Researcher: The target is an ArnR1-like winged helix-turn-helix domain-containing protein from Capnocytophaga, with this sequence: MLLEEKIYLLQLIRDVNKGEEVSIPSIDRRIIRKYPEIIYQGKLKMYLSDLEEEGYLAFVDAITLQLTQKGKDCLTLYKPQQE

The starting nanobody, numbered sequentially like the target, is: QVQLQESGGGLVQPGGSLRLSCAASGFTSSIKVMRWYRQAPGEEREFVAFIITSDDSTNYADSVKGRFTISRDNGKNTLYLQMNSLKPEDTAVYFCVARFGWLSASWGQGTQVTVSS

Folding the sequences together gives this model.
């Protein structure tokens, strides 16, 4: 998983209900638009599981995500390079 | 495998308090999230609260916010639900659940809480 894909996924989850109880169906279409390979190659659950293992989020049920404080802090500290 | 055993349920008057416990045994280091659910007769199962094991962050259903507190002991093998200012509508079987990511969860058998005058 590329760093920009990781940051995008965390940002997307934060933007839905402040990262609280975010359903995967609620974000699928935005992921398809930006990174269709994540969806069409079936990588999303594996990528989200990797983020959970690193402590950035948790599966609160099979399809519902909660952003952790570490996940929120990661986004606050991230500074993208200029173009 | 993880086994969960709830205790602490019982009969209590409105305005009273109870503390539910959920003892976890087995491969408890793999638990990512612990949750409390409840189910009253003839109703769907209702989310009550959860705690994320990596940072101990918590969340609550609006119906219990401010009255219930989810917590874990320092050994991290026992989950608690402190239930204050109990109301008749809190009457239900309360279930403890441990999650291991998106693929699996373990459920306790439940403990009955009855709030009646």
């Amino acid at each position: 998983m590329l760093l920009e894909e990781k940051i995008y996924l965390l940002q997307l989850i934060r933007d839905v209900n402040k990262g609280e109880e975010v359903s995967i169906p609620s974000i699928d279409r935005r992921i398809i638009r930006k990174y269709p390979e994540i969806i069409y190659q079936g990588k999303l659950k594996m990528y989200l599981s990797d983020l959970e293992e690193e402590g950035y989020l948790a599966f609160v049920d099979a399809i519902t995500l909660q952003l952790t404080q570490k996940g929120k802090d990661c986004l606050t500290l991230y500074k993208p390079q200029q173009e | 495998q993880v086994q969960l055993q709830e205790s602490g349920g019982g009969l209590v008057q409105p305005g009273g308090s109870l503390r539910l416990s959920c003892a976890a045994s087995g491969f408890t280091s793999s638990i990512k999230v612990m949750r409390w659910y409840r189910q009253a007769p003839g109703e769907e199962r209702e989310f009550v609260a959860f705690i994320i094991t990596s940072d101990d962050s918590t969340n609550y259903a609006d119906s219990v916010k401010g009255r219930f507190t989810i917590s874990r002991d320092n050994g991290k093998n026992t989950l608690y639900l402190q239930m204050n200012s109990l109301k008749p509508e809190d009457t239900a079987v309360y279930f403890c659940v441990a999650r291991f990511g998106w693929l699996s969860a373990s459920w306790g058998q439940g403990t009955q809480v009855t709030v009646s005058s």

Modeller: All structures and outcomes here are computed predictions, untested by experiment.

Researcher: In the binder's CDR2, F50 packs against target E21, V60 and Q66, and N59 hydrogen-bonds to E21. How does F50I/N59Q affect the favourability of binding?

Modeller: It is predicted to go down, with no reliable pose. Isoleucine may cover less surface than the aromatic ring, but the substitutions' effects can't be separated.

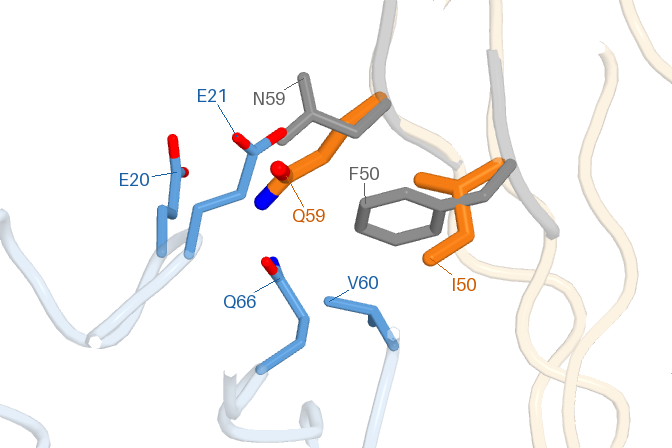
F50I/N59Q overlaid on the earlier pose near target E20, E21, V60 and Q66, with old side chains gray, new ones orange and target residues blue. Throughout, dashed lines are the polar contacts of just the one model drawn; the text follows the consensus of the predictions, so the two can differ.

Researcher: In CDR3, R99 rests against target V60 and D61, while W102 packs on K45 and F59 and hydrogen-bonds to S49. Is R99N/W102R worth pursuing?

Modeller: No, it is expected to bind worse, and its placement is uncertain. Asparagine may be too short to replace R99, though either change could be responsible.

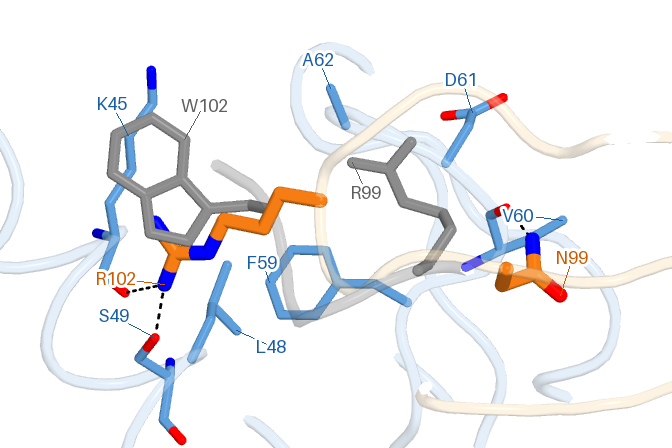
R99N/W102R with target K45, S49, F59, V60 and D61.

Researcher: K32 in CDR1 packs on target E52 and forms a salt bridge with E53. Binder D55 in CDR2 hydrogen-bonds to the target's Q69 backbone. Does K32Q/D55E favour binding or disfavour it?

Modeller: The prediction disfavours it and offers no dependable pose. Neutral glutamine cannot form the salt bridge, and glutamate might overreach the backbone.

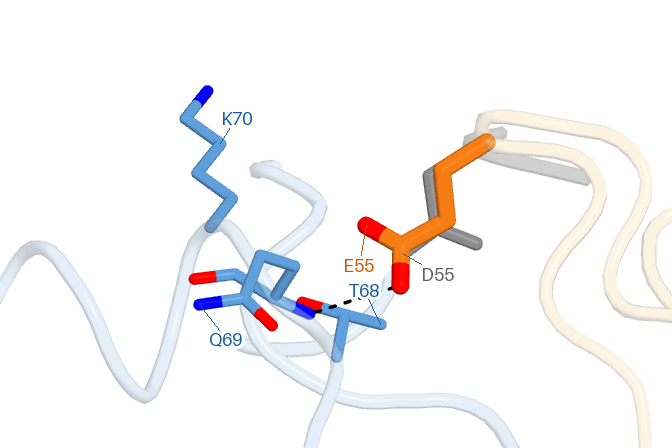
D55E beside target T68, Q69 and K70.

Researcher: Tell me if D55Y alone, replacing that partner of the target's Q69 backbone, compromises binding.

Modeller: Yes, in the model it does, and the complex is poorly defined. A bulky ring is probably a poor substitute for aspartate's compact hydrogen-bond acceptor.

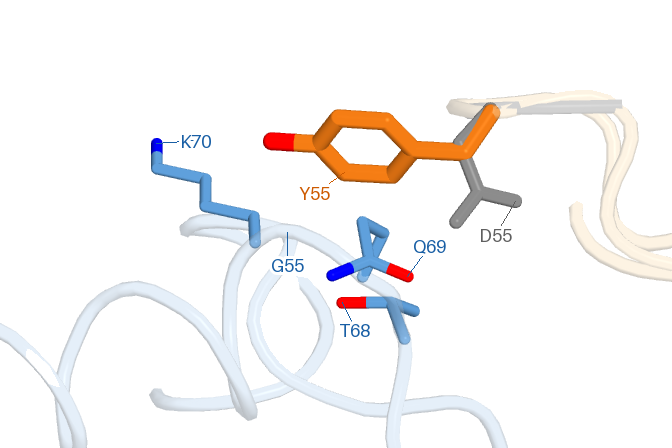
D55Y overlaid on the earlier pose near target T68, Q69 and K70.

Researcher: K32R/N59D changes the residues paired with target E53 and E21. Is it a help, a hindrance or neither?

Modeller: A predicted hindrance, without a trustworthy pose. Arginine keeps the positive charge but changes its shape, while aspartate could be repelled by E21.

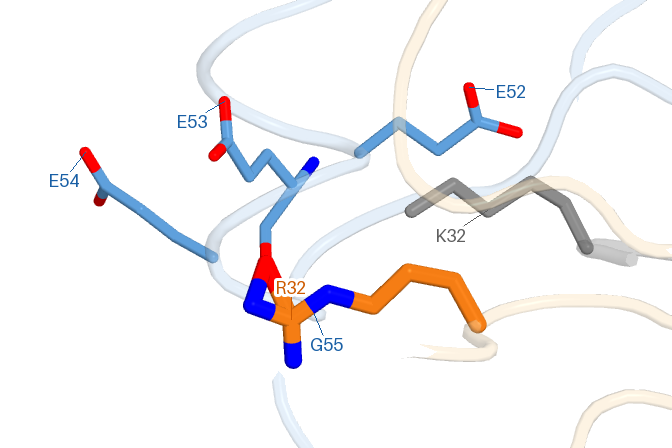
K32R near target E52 and E53.

Researcher: Binder R35 packs on target V60 and hydrogen-bonds to its backbone. What does R35Y/N59D, again altering E21's partner, do to binding?

Modeller: Computed binding weakens, and no clear pose emerges. Rigid tyrosine may miss the backbone. N59D features in both this setback and the last, but never alone.

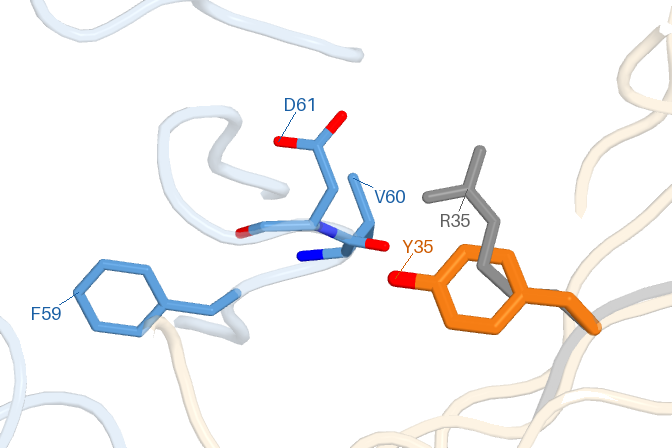
R35Y overlaid on the earlier pose near target F59, V60 and D61.

Researcher: Binder G101 only grazes target E52 and F59, while R99 lies against V60 and D61. Is R99H/G101Y worth taking further?

Modeller: No, it should bind worse by the prediction, which leaves its position unresolved. Histidine lacks arginine's reach, and tyrosine may crowd the loop.

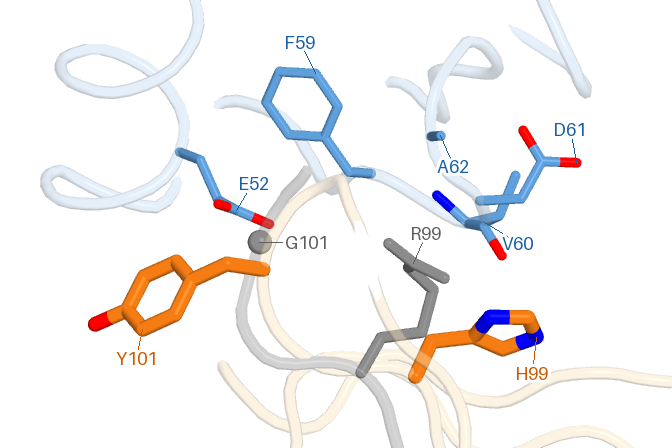
R99H/G101Y with target E52, F59, V60 and D61.

Researcher: Does K32R/R99Q, changing the contacts with target E52 and E53 and with V60 and D61, favour binding?

Modeller: It is predicted to disfavour it, again with an uncertain pose. Losing positive charge near acidic D61 could matter, though K32R may contribute.

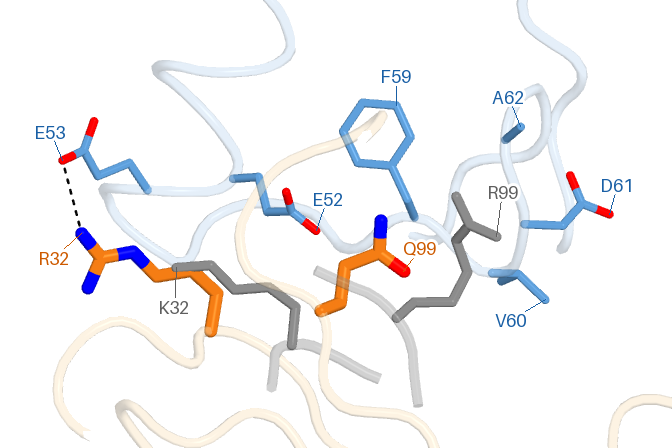
K32R/R99Q with target E52, E53, V60 and D61.

Researcher: Tell me whether G101A alone, at that glancing contact with target E52 and F59, compromises binding.

Modeller: Yes, modelled binding suffers, and the pose is unreliable. Such light contacts don't explain why a methyl group matters; the loop's shape may be sensitive here.

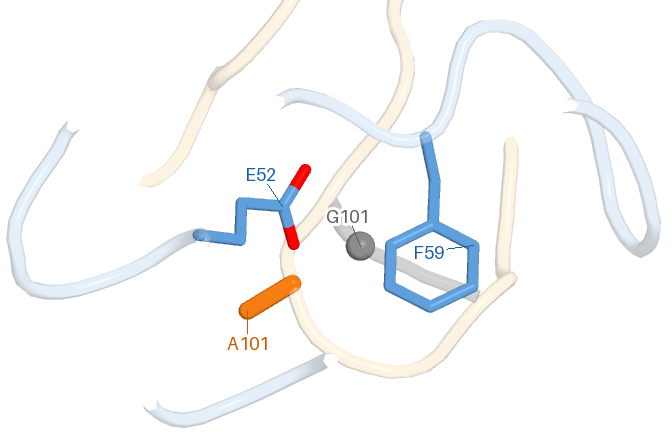
G101A beside target E52 and F59.

Researcher: What's your verdict on D55A/R99T, replacing the partners of the target's Q69 backbone and of V60 and D61?

Modeller: A hindrance, as computed, with no convincing pose. Alanine's side chain cannot hydrogen-bond, and threonine is much shorter than arginine, so both contacts may suffer.

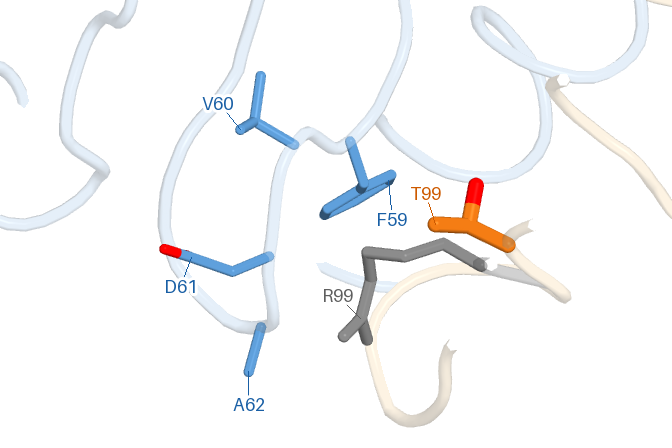
R99T near target V60, D61 and A62.

Researcher: N59R/R99N alters the hydrogen bond to target E21 and the packing on V60 and D61. Does binding become more or less favourable?

Modeller: Less, by prediction, and the arrangement is unclear. Arginine might suit acidic E21, but any benefit is hidden in this pairing. Every variant replacing R99 so far has fared worse, always with a second substitution.

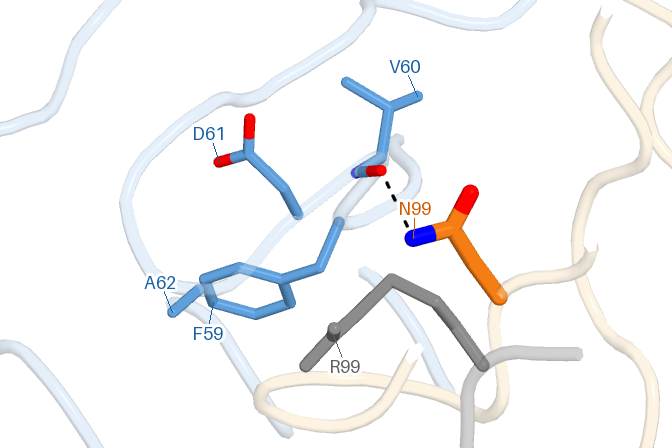
R99N near target V60, D61 and A62.

Researcher: Is R35K worth pursuing? That arginine packs on target V60 and bonds to its backbone.

Modeller: Yes, it is predicted to bind better, and it becomes the working design. Lysine keeps the backbone hydrogen bond, although the packing on V60 drops away. Its slimmer, flexible tip may fit more easily against this strand. As the only substitution, it earns the credit.

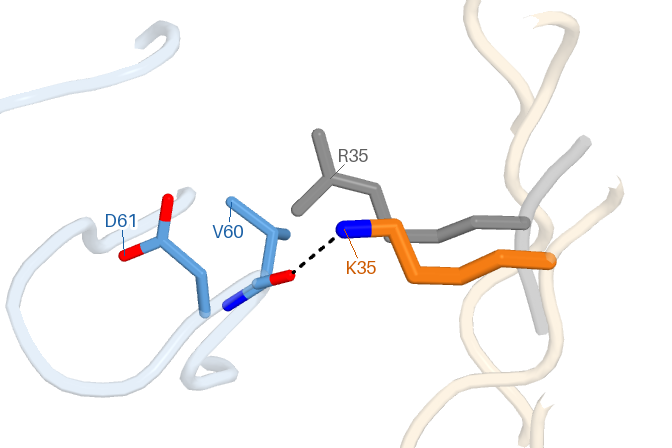
R35K beside target V60 and D61.

Researcher: Binder T53 has no steady target contact. W102 now packs on target K45, F59 and A62 and hydrogen-bonds to S49. Does T53V/W102R favour binding or disfavour it?

Modeller: The prediction favours it by a wide margin, so both substitutions join the working design. R102 keeps that packing and trades the S49 bond for one to A62's backbone, despite lying near positively charged K45. V53 still makes no steady contact. Binder K32 gains packing on target E53, and binder D55 on Q69.

Arginine's long chain and donor tip may suit this site, or valine may help indirectly by shaping CDR2. Neither is isolated, but the earlier R99N/W102R setback evidently didn't rule out arginine here.

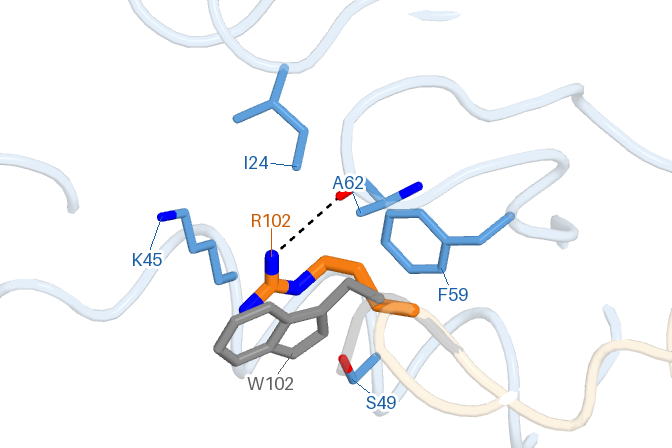
W102R with target I24, K45, S49, F59 and A62.

Researcher: Tell me if N59S/G101F compromises binding. Binder N59 still bonds to target E21, and G101 brushes target E52 and F59.

Modeller: Yes, severely in the prediction, with no credible pose. Serine may fall short of E21, and phenylalanine, like tyrosine, may be too bulky at 101.

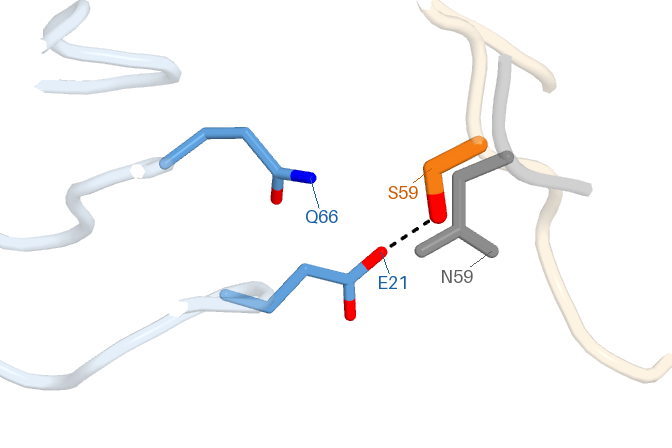
N59S near target E21 and Q66.

Researcher: K32 packs on target E52 and E53 and holds the salt bridge, while F50 covers E21, V60 and Q66. Is K32H/F50K a help, a hindrance or neither?

Modeller: A major predicted hindrance, and the binder's placement is doubtful. Mostly neutral histidine is a poor salt-bridge partner, and lysine would put a charge against hydrophobic V60.

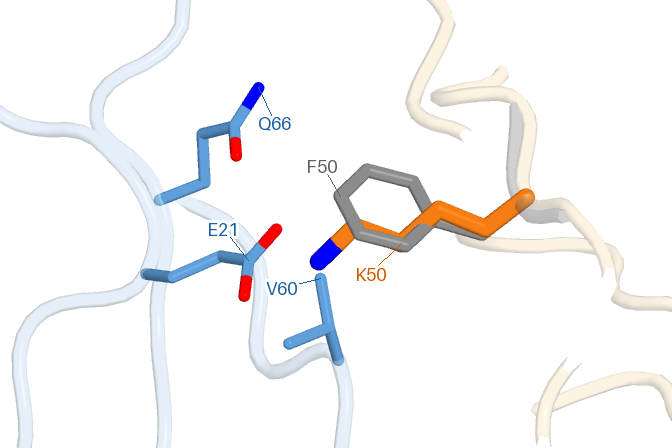
F50K overlaid on the earlier pose near target E21, V60 and Q66.

Researcher: K35 bonds to the target's V60 backbone. R102 packs on target K45, F59 and A62 and bonds to A62's backbone. How does K35V/R102Q affect binding?

Modeller: Its predicted favourability falls sharply. V35 loses the hydrogen bond and only skims V60. Q102 keeps the F59 and A62 contacts, bond included, but no longer packs on K45. Binder K32 also loses its packing on E53. Removing the like-charge pairing apparently doesn't make up for these losses.

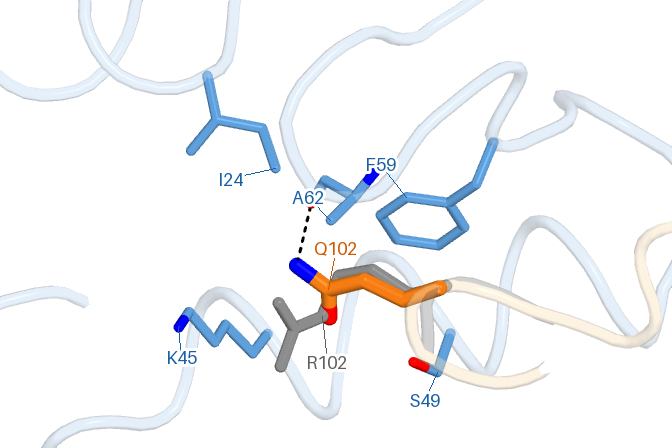
R102Q with target K45, F59 and A62.

Researcher: Binder V33 lightly touches target A58 and F59, and binder N59 bonds to E21. Is V33Y/N59S worth pursuing?

Modeller: No, it is expected to bind far worse, and no pose is secure. Tyrosine may not fit against the strand, but N59S appeared in another large setback, so the cause is ambiguous.

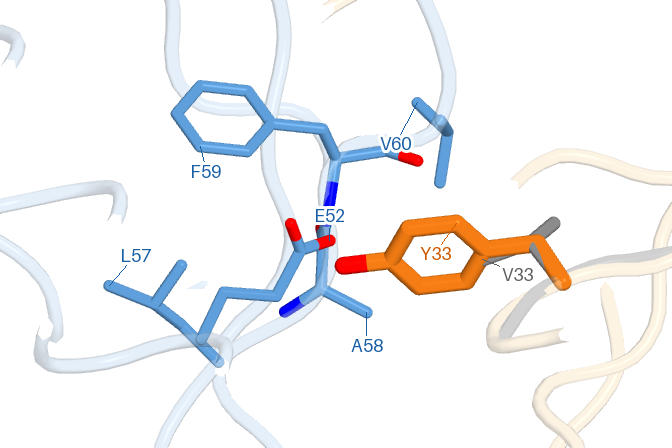
V33Y overlaid on the earlier pose near target A58, F59 and V60.

Researcher: Does N59Q/G101S favour binding? It changes the hydrogen bond to target E21 and the faint contact with target E52 and F59.

Modeller: It does in the model, and both substitutions enter the working design. Q59 bonds to target E20 instead, perhaps through its extra reach. S101 only grazes E52, and binder K35 gains packing on V60.

Neither substitution can take sole credit. N59Q's earlier setback may have come from F50I or the different background. The contacts don't explain why serine is accepted at 101 when alanine fared worse in the starting design.

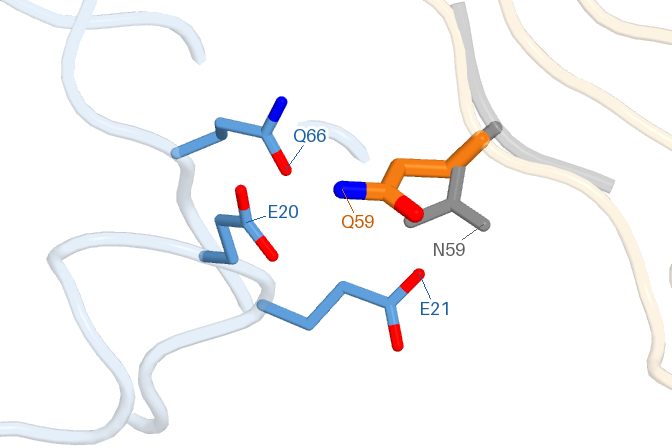
N59Q with target E20, E21 and Q66.

Researcher: Binder S54 just touches target T68, and R99 still packs on V60 and D61. Tell me if S54T/R99W compromises binding.

Modeller: Yes, predicted binding is much weaker, with no settled pose. Tryptophan removes the charge near D61 and adds rigid bulk, though threonine's extra methyl could also interfere.

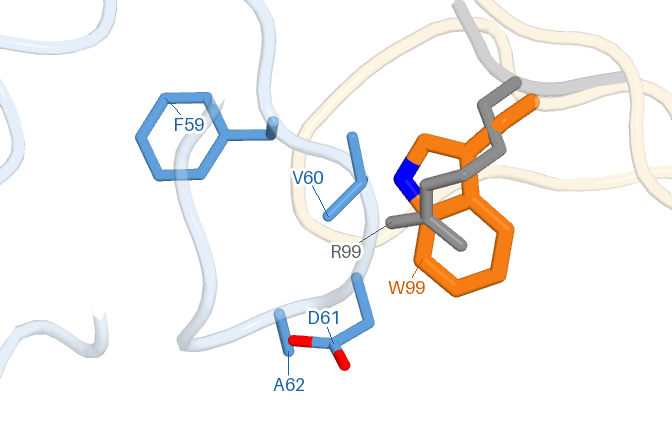
R99W near target V60, D61 and A62.

Researcher: Which design is best overall?

Modeller: The one carrying R35K/T53V/N59Q/G101S/W102R. It is predicted to bind far better than the start, with a confidently modelled interface.

Its sequence is: QVQLQESGGGLVQPGGSLRLSCAASGFTSSIKVMKWYRQAPGEEREFVAFIIVSDDSTQYADSVKGRFTISRDNGKNTLYLQMNSLKPEDTAVYFCVARFSRLSASWGQGTQVTVSS

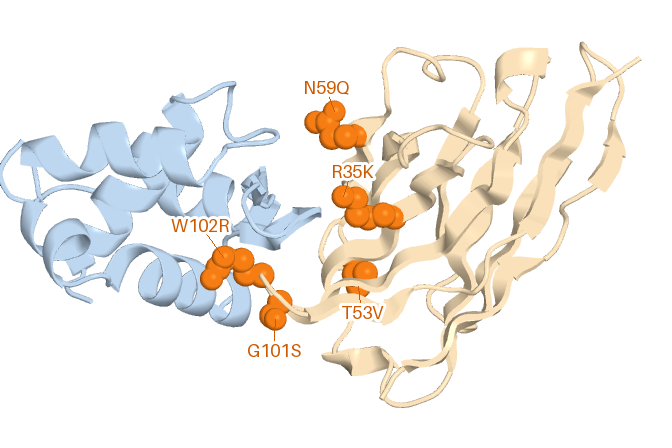
The final complex, with the target pale blue, the binder pale orange and side chains that differ from the start as orange spheres.

Researcher: What does this target want from a binder?

Modeller: The predictions favour covering the target's strand around V60 with binder V33, K35, F50 and R99, while I52 packs on A58 and Q66. That means compact hydrophobic residues at 33 and 52, an aromatic ring at 50, and a long positive side chain at 99 beside D61.

They also favour hydrogen bonds to the target's backbone: lysine at 35 to V60, aspartate at 55 to Q69, and arginine at 102 to A62, with that arginine also packing on K45 and F59. Among the acidic patches, lysine at 32 pairs with E53 and glutamine at 59 reaches E20. Valine at 53 and serine at 101 belong to the favoured design, but their own contributions are unknown.

The predictions argue against replacing K32, F50, D55 or R99, losing the donor at 35, placing aspartate or serine at 59, or adding aromatic bulk at 33 or 101. Most of those warnings come from paired substitutions without reliable poses, so they are firmer for the combinations than for any single residue.